# Tuning a minibinder against a pyridoxamine 5'-phosphate oxidase family protein

The starting design is a 67-residue minibinder that lays its first and third helices against a pyridoxamine 5'-phosphate oxidase family protein from Bacillota. All structures and binding effects here come from computation, not experiment.

Target sequence: METEFEKQQALFWQQVGEHGCMVLSTSLHDEVTSRMMSFLLLEGELWFQTDRRFQKYRQLRENPRVSLCRDNMTIQGLCREVGRPSDNPAFCEKYRQFFSRSYRLYTGLEEERLFAITPVKAQKWMYDEDGQPYVETLDFRQRVYEKEAYPCQKSSCPSF

Starting binder: MKVTVPKQDAEIMIERIKKSDPELYKKGEEAVKKGEVPSNEDVLYVYNILKGLEESPDPVVFYVPEP

Modelled complex:
């Protein structure tokens, strides 16, 4: 039996796609940095490779919290180092298929490291057929889907 | 796709290519020296990073095709 969360999760992952590019934000000690990254969606996690000499690696080594953004989608997640991408055949098969240049140039390098991002919370900012904004939220820890008008549709919205 | 990175990271990007495919690096370097935009997409990728390093010393700005 499929829950509403599971149904909406599947739709969200369908929009993300099996592969694609998203902005990855990493941080350490109040320094936030961002860059475009290539991702594979594998078993509900977003996987990428990078070089251990880049700033993002140094940040991730101590702070696993990340944010991803593309179009109207955001994903907050926890990022863990998995090892070397060349030691992971499932990753290599898909990465070679979808990101062939990066695979040929980088995947075999000693400095390359493989990461997986476990989603914690995802949001999608939408407009209904009347042009009114709303937000869909997937809470992966609670396994809850919520749809909420944005901004607040009542006079109780804070005035700023 | 437009990329903006610290100079140090762009230098690492070039060093990774030099290590993995020195022939490809050489073709990109030659294209820069000749002032000719390459037609091969892999050579163009190297060319764009090298031109970015030359033209935008920090931060470095260059274009890449879809990864």
């Amino acid at each position: 039996m499929e829950t509403e969360f599971e149904k909406q999760q599947a739709l969200f992952w369908q929009q993300v796609g099996e592969h694609g590019c998203m902005v990855l934000s990493t941080s350490l000690h109040d320094e936030v940095t961002s860059r475009m990254m290539s991702f594979l969606l594998l078993e509900g996690e977003l996987w990428f490779q990078t070089d251990r000499r880049f700033q993002k690696y140094r940040q991730l080594r101590e702070n696993p919290r990340v944010s991803l953004c593309r179009d109207n989608m955001t994903i907050q997640g926890l990022c863990r180092e998995v090892g070397r991408p060349s030691d992971n055949p499932a990753f290599c098969e898909k990465y070679r298929q979808f990101f062939s240049r990066s695979y040929r140039l980088y995947t075999g390098l000693e400095e390359e490291r493989l990461f997986a991002i476990t989603p914690v919370k995802a949001q999608k900012w939408m407009y209904d057929e009347d042009g009114q904004p709303y937000v869909e939220t997937l809470d992966f820890r609670q396994r809850v889907y919520e749809k909420e008008a944005y901004p607040c549709q009542k006079s109780s919205c804070p005035s700023f | 796709m437009k990329v903006t990175v610290p100079k140090q990271d762009a230098e690492i990007m070039i060093e990774r290519i030099k290590k993995s495919d020195p022939e490809l690096y050489k073709k990109g370097e030659e294209a820069v020296k000749k002032g000719e935009v390459p037609s091969n997409e892999d050579v163009l990728y190297v060319y764009n990073i090298l031109k970015g390093l030359e033209e935008s010393p920090d931060p470095v700005v260059f274009y890449v095709p879809e990864p």

On the binder's first helix, Asp9, Ile12 and Met13 gather around target Phe54, and Arg16 forms salt bridges with target Asp51 and Glu112. Further along, Ile17 rests against target Tyr106, Lys19 pairs with target Glu111, and Ser20 hydrogen-bonds to the backbone of target Leu105. On the binder's third helix, Glu41, Asp42 and Tyr45 meet target Arg101.

Each step makes changes to the incumbent, the best binder so far. Changes made together share one outcome, so neither can be judged alone.

## Step 1: Ile12→Glu and Leu24→Met

With Ile12→Glu and Leu24→Met, predicted affinity decreases sharply. Ile12 lies against target Arg53 and Phe54, while Leu24, on the second helix, only grazes target Leu105. The variant cannot be placed reliably, so its contacts are unknown. Glutamate could in principle pair with the arginine, but probably makes a poor neighbour for the aromatic ring.

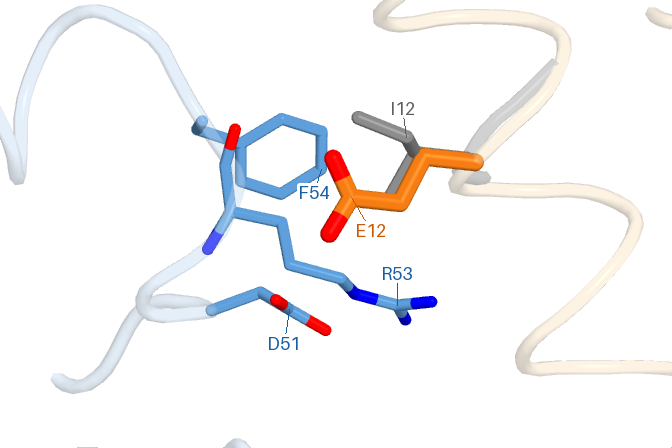
Ile12→Glu overlaid on the earlier pose, with the old side chain gray, the new one orange, and target Asp51, Arg53 and Phe54 blue. Throughout, dashed lines are the polar contacts of just the one model drawn; a bond that most other predictions lack is treated as absent in the text.

## Step 2: Ser20→Phe and Tyr45→Glu

Combining Ser20→Phe with Tyr45→Glu is expected to hurt badly. Ser20 bonds to the backbone of target Leu105, and binder Tyr45 lies against target Arg101 and Leu105 while hydrogen-bonding to target Tyr106. No dependable complex emerges. Phenylalanine lacks serine's hydroxyl and glutamate lacks tyrosine's broad ring, so both holds on this target helix may suffer.

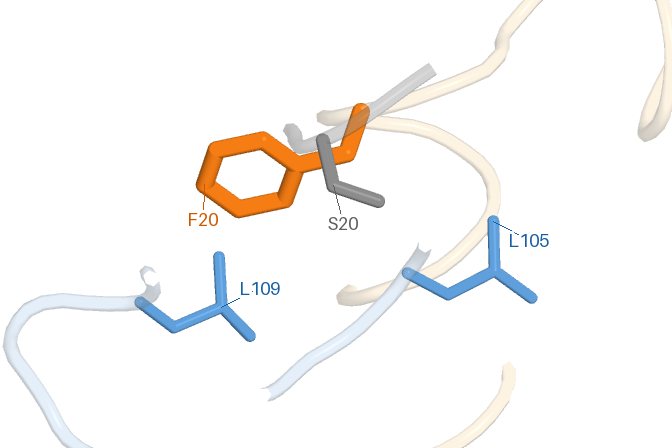
Ser20→Phe beside target Leu105 and Leu109.

## Step 3: Lys34→Asn and Glu36→Lys

Lys34→Asn and Glu36→Lys are predicted to boost binding, and both pass into the new incumbent. These positions, in the second helix and a loop, make no lasting target contact before or after. Elsewhere, binder Asp21 gains packing against target Leu105, while binder Arg16 loses packing against target Asp51 and Leu109 but keeps its salt bridges. The contacts do not explain the gain.

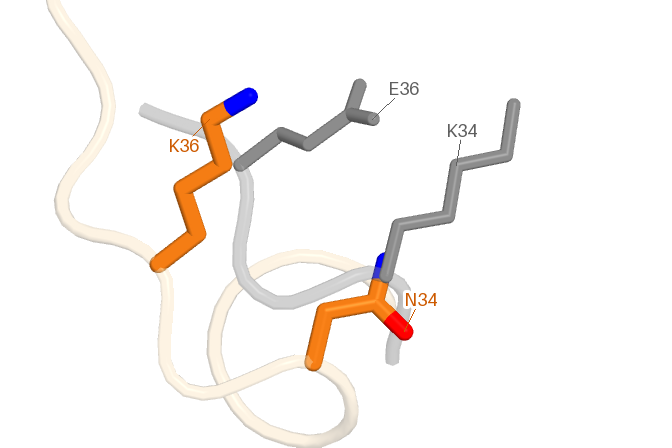
Lys34→Asn and Glu36→Lys, with no target residue near enough to draw.

## Step 4: Asp21→Trp and Asp42→Tyr

Predicted affinity decreases steeply with Asp21→Trp and Asp42→Tyr. At loop position 21, tryptophan keeps the contact with target Leu105 and adds a hydrogen bond to its backbone. Tyr42 trades a salt bridge with target Arg101 for packing against target Arg101, Arg104 and Leu105, plus a hydrogen bond to Arg104.

Meanwhile, binder Lys19 loses its salt bridge, and binder Asp9 and Ser20 lose their hydrogen bonds to the target backbone. The bulky rings may gain their contacts by unseating the first helix.

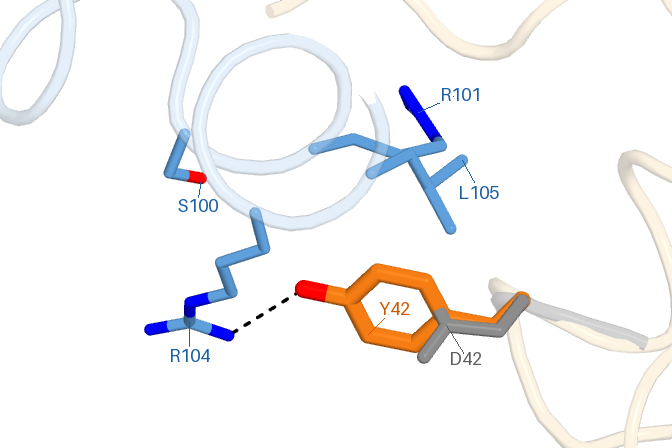
Asp42→Tyr near target Arg101, Arg104 and Leu105, with the old binder overlaid on the new pose.

## Step 5: Asp9→Pro and Glu15→Arg

Asp9→Pro with Glu15→Arg is predicted to diminish binding greatly. In the incumbent's first helix, Asp9 touches target Phe54 and hydrogen-bonds to the backbone of target Gln55, and Glu15 pairs with target Arg53. The variant's placement is uncertain. Proline cannot make that hydrogen bond, and arginine may turn an attraction into repulsion.

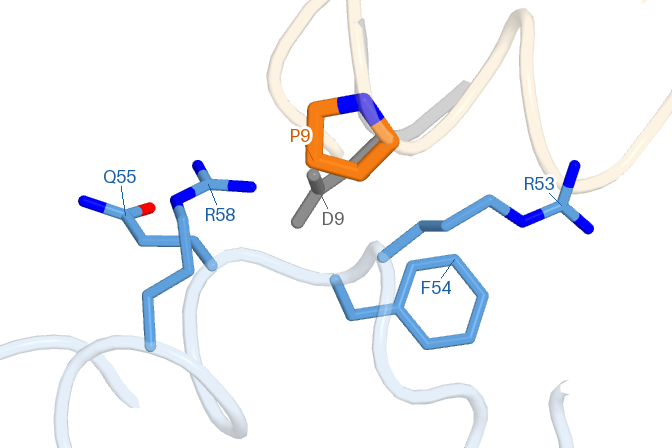
Asp9→Pro overlaid on the earlier pose, near target Phe54 and Gln55.

## Step 6: Lys19→Leu and Asp21→Ile

The pair Lys19→Leu and Asp21→Ile is expected to hurt severely. Lys19 lies along target Leu109 and pairs with target Glu111, while Asp21 touches target Leu105. No trustworthy arrangement is found for the variant. Lysine offers both a greasy stem and a charged tip, and leucine can presumably replace only the stem.

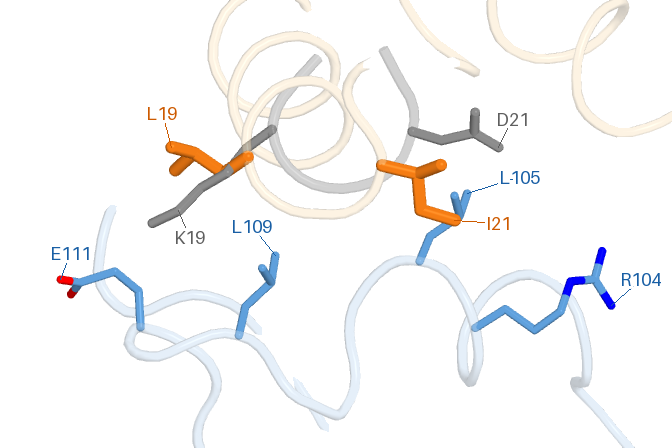
Lys19→Leu and Asp21→Ile with target Arg104, Leu105, Leu109 and Glu111.

## Step 7: Met13→Ile and Arg16→Phe

After Met13→Ile and Arg16→Phe, predicted affinity decreases greatly. Both original residues touch target Phe54, and Arg16 also reaches target Tyr106, Asp51 and Glu112. The new contacts cannot be read with confidence, but phenylalanine would leave those two acids without their positive partner, a likely cost.

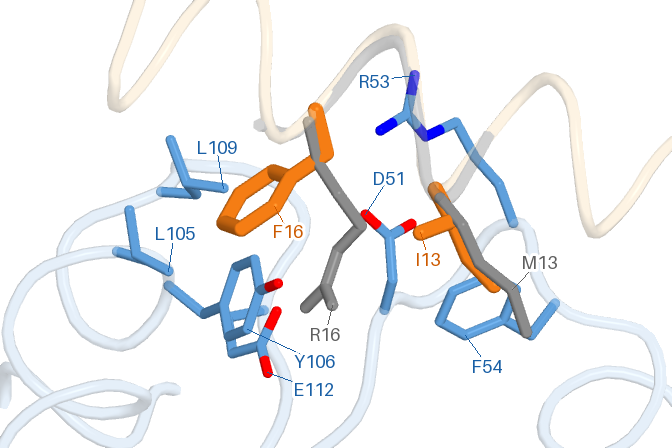
Met13→Ile and Arg16→Phe overlaid on the earlier pose, among target Asp51, Phe54, Tyr106 and Glu112.

## Step 8: Asp9→Asn and Ile12→Met

Asp9→Asn and Ile12→Met are predicted to diminish binding sharply. Both positions border target Phe54 in the incumbent, and the variant finds no convincing fit. The changes are chemically mild, which suggests that this patch is sensitive to aspartate's charge, isoleucine's branched shape, or both.

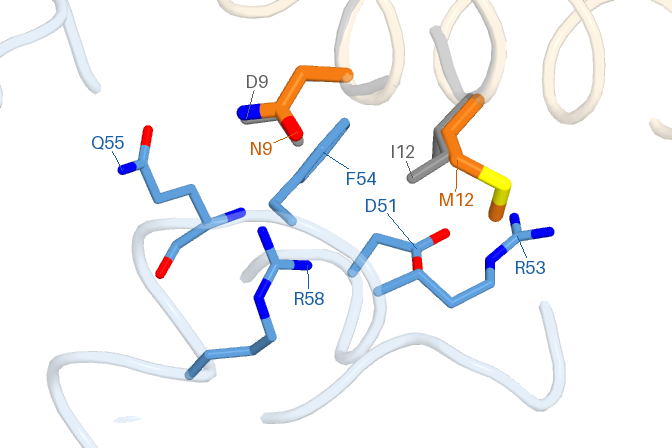
Asp9→Asn and Ile12→Met overlaid on the earlier pose, near target Arg53, Phe54 and Gln55.

## Step 9: Gln8→Trp and Leu24→Arg

A large decrease in predicted affinity follows Gln8→Trp and Leu24→Arg. On the first helix, Gln8 only brushes target Arg58, whereas tryptophan hydrogen-bonds to the backbone of target Arg53. Position 24 gives up packing against target Leu105 and brings a positive charge near target Arg101, and binder Ile17 loses touch with target Tyr106. Repulsion and lost packing plausibly outweigh the new bond.

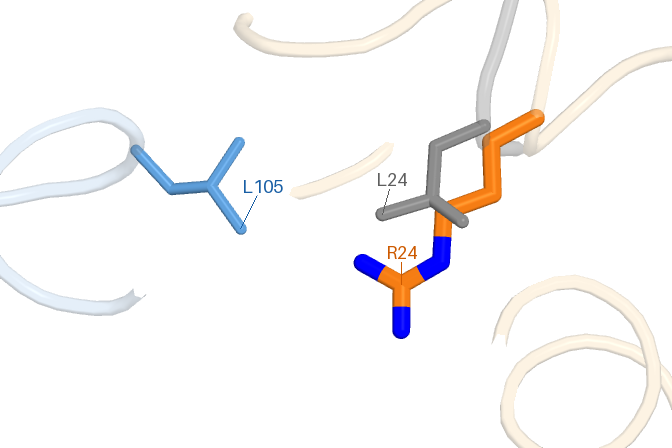
Leu24→Arg beside target Leu105.

## Step 10: Arg16→Glu and Glu41→Gln

Together, Arg16→Glu and Glu41→Gln are expected to hurt greatly. Arg16 bridges target Asp51 and Glu112, while Glu41 makes only glancing contact with target Arg101 in this incumbent. The variant has no reliable placement. Putting an acid beside two target acids seems the likelier cause.

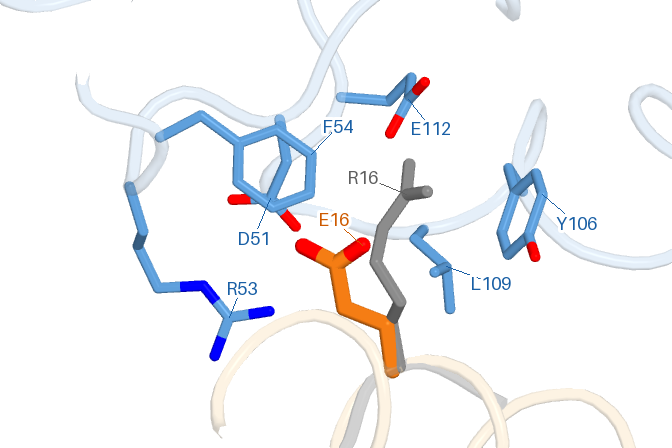
Arg16→Glu overlaid on the earlier pose, near target Asp51, Arg53 and Glu112.

## Step 11: Ile12→Val and Ser20→Asn

Predicted affinity decreases sharply on making Ile12→Val and Ser20→Asn. How the variant sits is unclear. Valine is one carbon smaller than isoleucine and may cover target Arg53 and Phe54 less well. Asparagine can donate a hydrogen bond, but may be too large to copy serine's approach to the backbone of target Leu105.

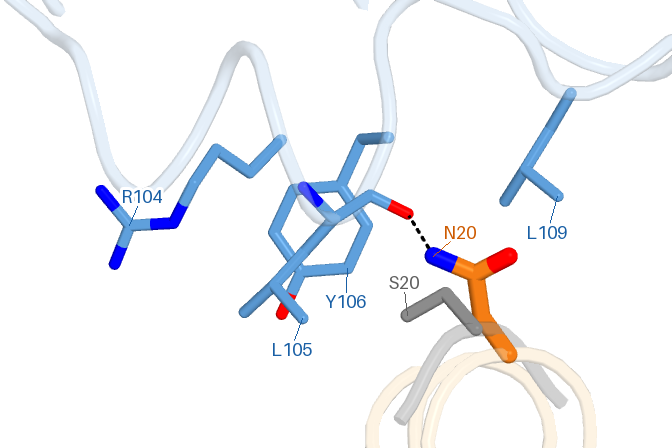
Ser20→Asn with target Arg104, Leu105, Tyr106 and Leu109.

## Step 12: Asp21→Leu and Asp42→Leu

Asp21→Leu plus Asp42→Leu is predicted to diminish binding severely. Asp21 touches target Leu105 and Asp42 pairs with target Arg101; the leucines' contacts remain unresolved. As in step 4, both acids are removed, hinting that negative charge is useful beside this arginine-bearing target helix.

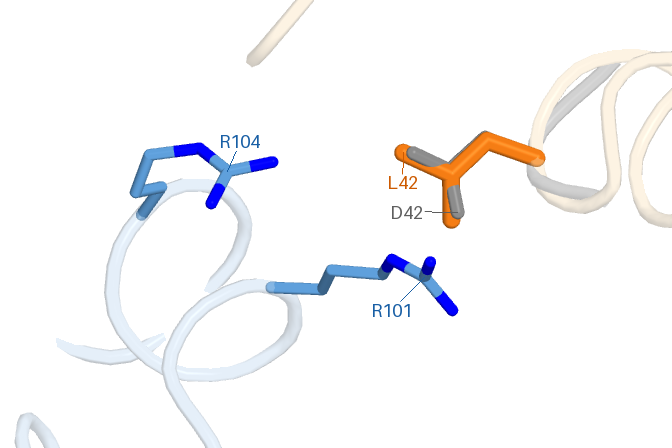
Asp42→Leu overlaid on the earlier pose, beside target Arg101 and Arg104.

## Step 13: Asp9→Met and Arg16→Tyr

Introducing Asp9→Met and Arg16→Tyr is expected to hurt badly. No well-defined complex results. Methionine cannot reproduce aspartate's bond to the backbone of target Gln55, and tyrosine lacks arginine's charge for target Asp51 and Glu112, so the first helix probably loses two polar anchors.

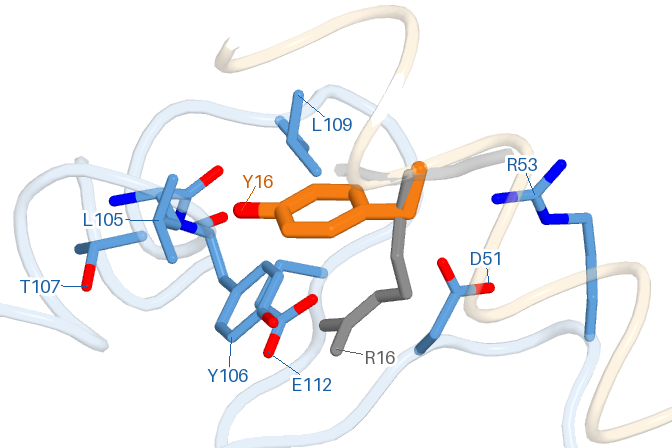
Arg16→Tyr overlaid on the earlier pose, among target Asp51, Tyr106 and Glu112.

## Step 14: Asp9→Leu and Ser20→Tyr

With Asp9→Leu and Ser20→Tyr, predicted affinity decreases steeply. The original side chains bond to the target backbone at Gln55 and Leu105, respectively, and the variant's position is in doubt. Leucine has no polar group, and tyrosine probably holds its hydroxyl too far out to stand in for serine.

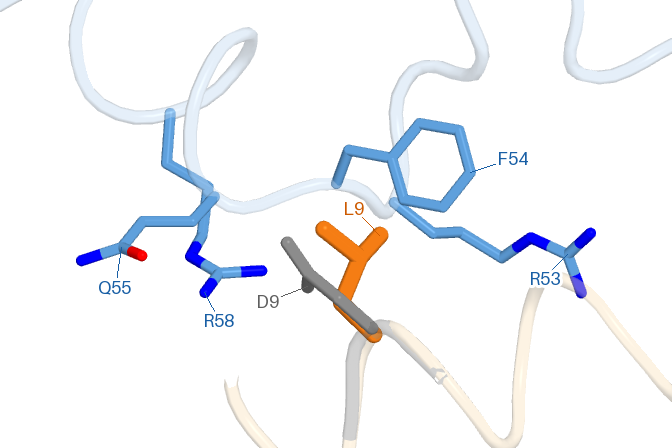
Asp9→Leu overlaid on the earlier pose, near target Phe54, Gln55 and Arg58.

## Step 15: Asp9→Gly and Ile12→Thr

Asp9→Gly and Ile12→Thr are predicted to diminish binding greatly. Both alter side chains that lie against target Phe54, and no credible fit is found. Glycine removes a side chain and tends to loosen helices, while threonine keeps isoleucine's branching but is smaller and polar. The target's ring may be left poorly covered.

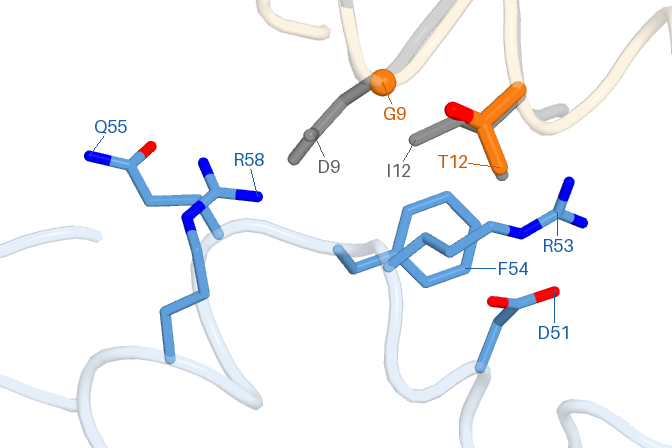
Asp9→Gly and Ile12→Thr overlaid on the earlier pose, near target Arg53, Phe54 and Gln55.

## Step 16: Ile12→Gln and Leu24→Lys

Pairing Ile12→Gln with Leu24→Lys is expected to hurt severely. Ile12 covers target Arg53 and Phe54, and Leu24 meets target Leu105. The variant's contacts cannot be assigned, but polar replacements probably suit these spots poorly, because burying them means stripping away bound water.

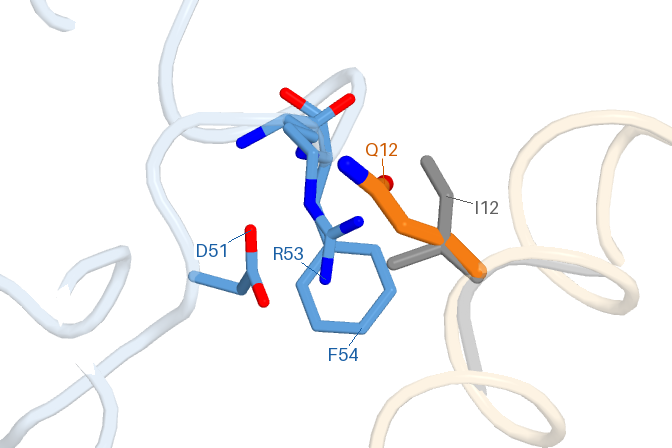
Ile12→Gln overlaid on the earlier pose, beside target Asp51, Arg53 and Phe54.

## Step 17: Asp9→Tyr and Arg16→Tyr

Predicted affinity decreases greatly under Asp9→Tyr and Arg16→Tyr. Both original residues touch target Phe54, yet offering that ring aromatic partners yields no dependable complex. The likely costs are the hydrogen bond to target Gln55 and the salt bridges to target Asp51 and Glu112.

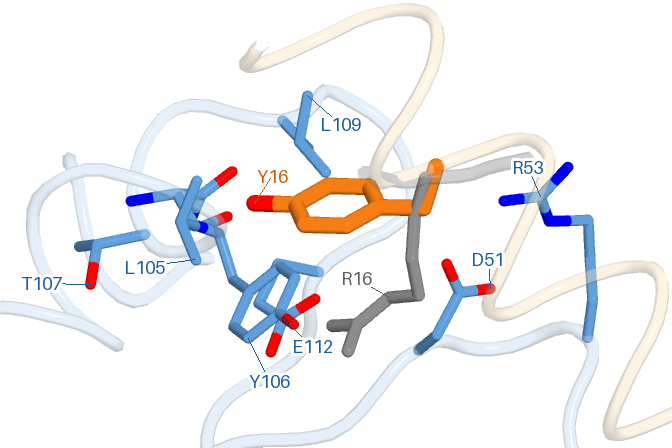
Arg16→Tyr overlaid on the earlier pose, with target Asp51, Arg53, Tyr106 and Glu112.

## Step 18: Ser20→Asn and Leu24→Tyr

Ser20→Asn alongside Leu24→Tyr is predicted to diminish binding sharply. Both positions lie against target Leu105 in the incumbent. The variant cannot be positioned with any certainty, but two larger side chains may crowd that leucine and disturb the hydrogen bond to its backbone.

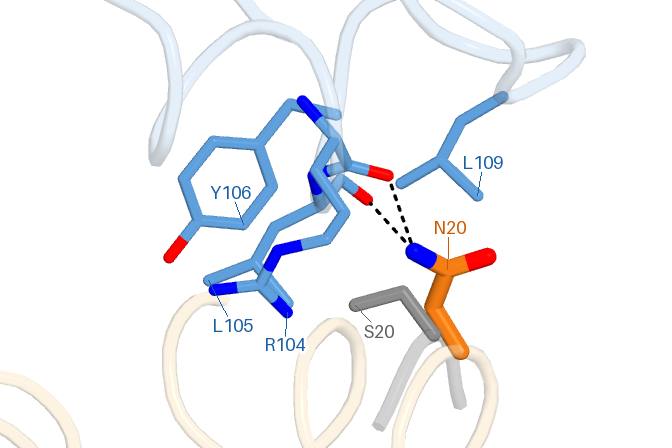
Ser20→Asn near target Leu105, Tyr106 and Leu109.

## Step 19: Val64→Ile and Pro65→Asp

With Val64→Ile and Pro65→Asp, predicted affinity increases, and both changes are kept. Position 64, on the second strand, has no persistent target contact either way. In the following loop, Pro65 has none either, but Asp65 forms a salt bridge with target Arg101.

The backbone of binder Glu41 also gains a hydrogen bond to that arginine. Binder Arg16 regains packing against target Asp51 and Leu109, while binder Asp21 loses its packing against target Leu105. The added charge pair is a plausible reason for the gain, though the isoleucine may contribute.

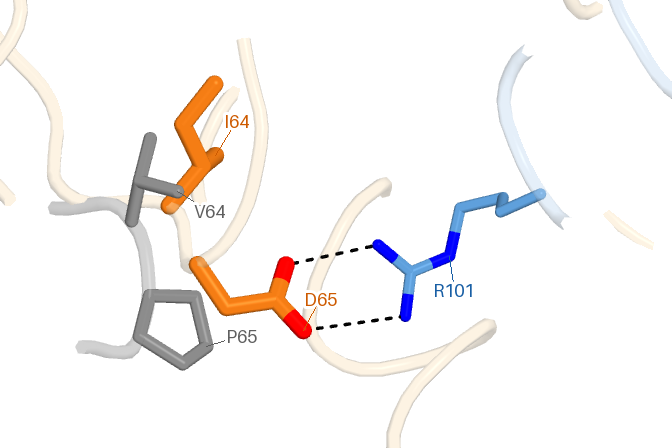
Val64→Ile and Pro65→Asp with target Arg101, the old binder overlaid on the new pose.

## What this target wants from a binder

The best design overall carries Lys34→Asn, Glu36→Lys, Val64→Ile and Pro65→Asp. Its predicted affinity is far higher than the starting design's, and its interface is modelled with confidence.

Final binder: MKVTVPKQDAEIMIERIKKSDPELYKKGEEAVKNGKVPSNEDVLYVYNILKGLEESPDPVVFYIDEP

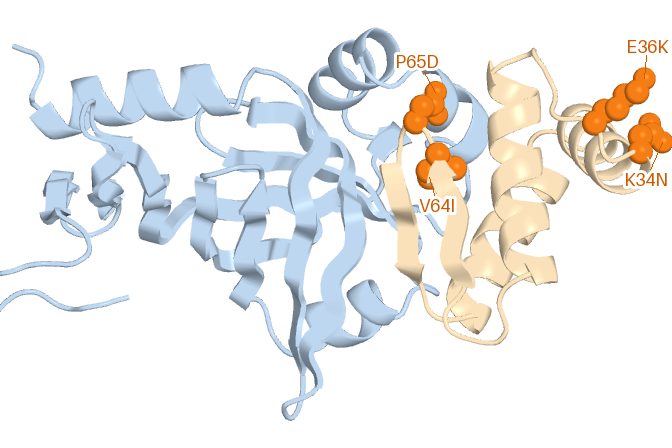
The final complex, with the target pale blue, the binder pale orange and the side chains that differ from the start as orange spheres.

The predictions favor preserving the binding face of the first helix, although paired changes leave each residue's importance an inference. Around target Phe54, that means aspartate at binder position 9 and hydrophobic Ile12 and Met13. Positive charge is favored at binder position 16, facing target Asp51 and Glu112, and at 19, facing target Glu111. Around target Leu105 and Tyr106, the preferred binder set is small, hydrogen-bonding Ser20, nonpolar Ile17 and Leu24, and aromatic Tyr45.

Acids are favored near the target's Arg101 and Arg104: in the final binder, Asp42 pairs with both and Asp65 with Arg101. The binder's ends complete the interface, with Glu66 meeting target Phe99 and Ser102, and Met1 and Pro67 resting against target Cys21 and Met36.

The predictions disfavor removing the charge at binder positions 16, 19 or 42, replacing Asp9 or Ile12 even conservatively, enlarging Ser20, making Asp21 hydrophobic, or putting positive charge at 24. They favor keeping the established contacts and making changes at positions not yet engaged, such as adding an acid within reach of target Arg101.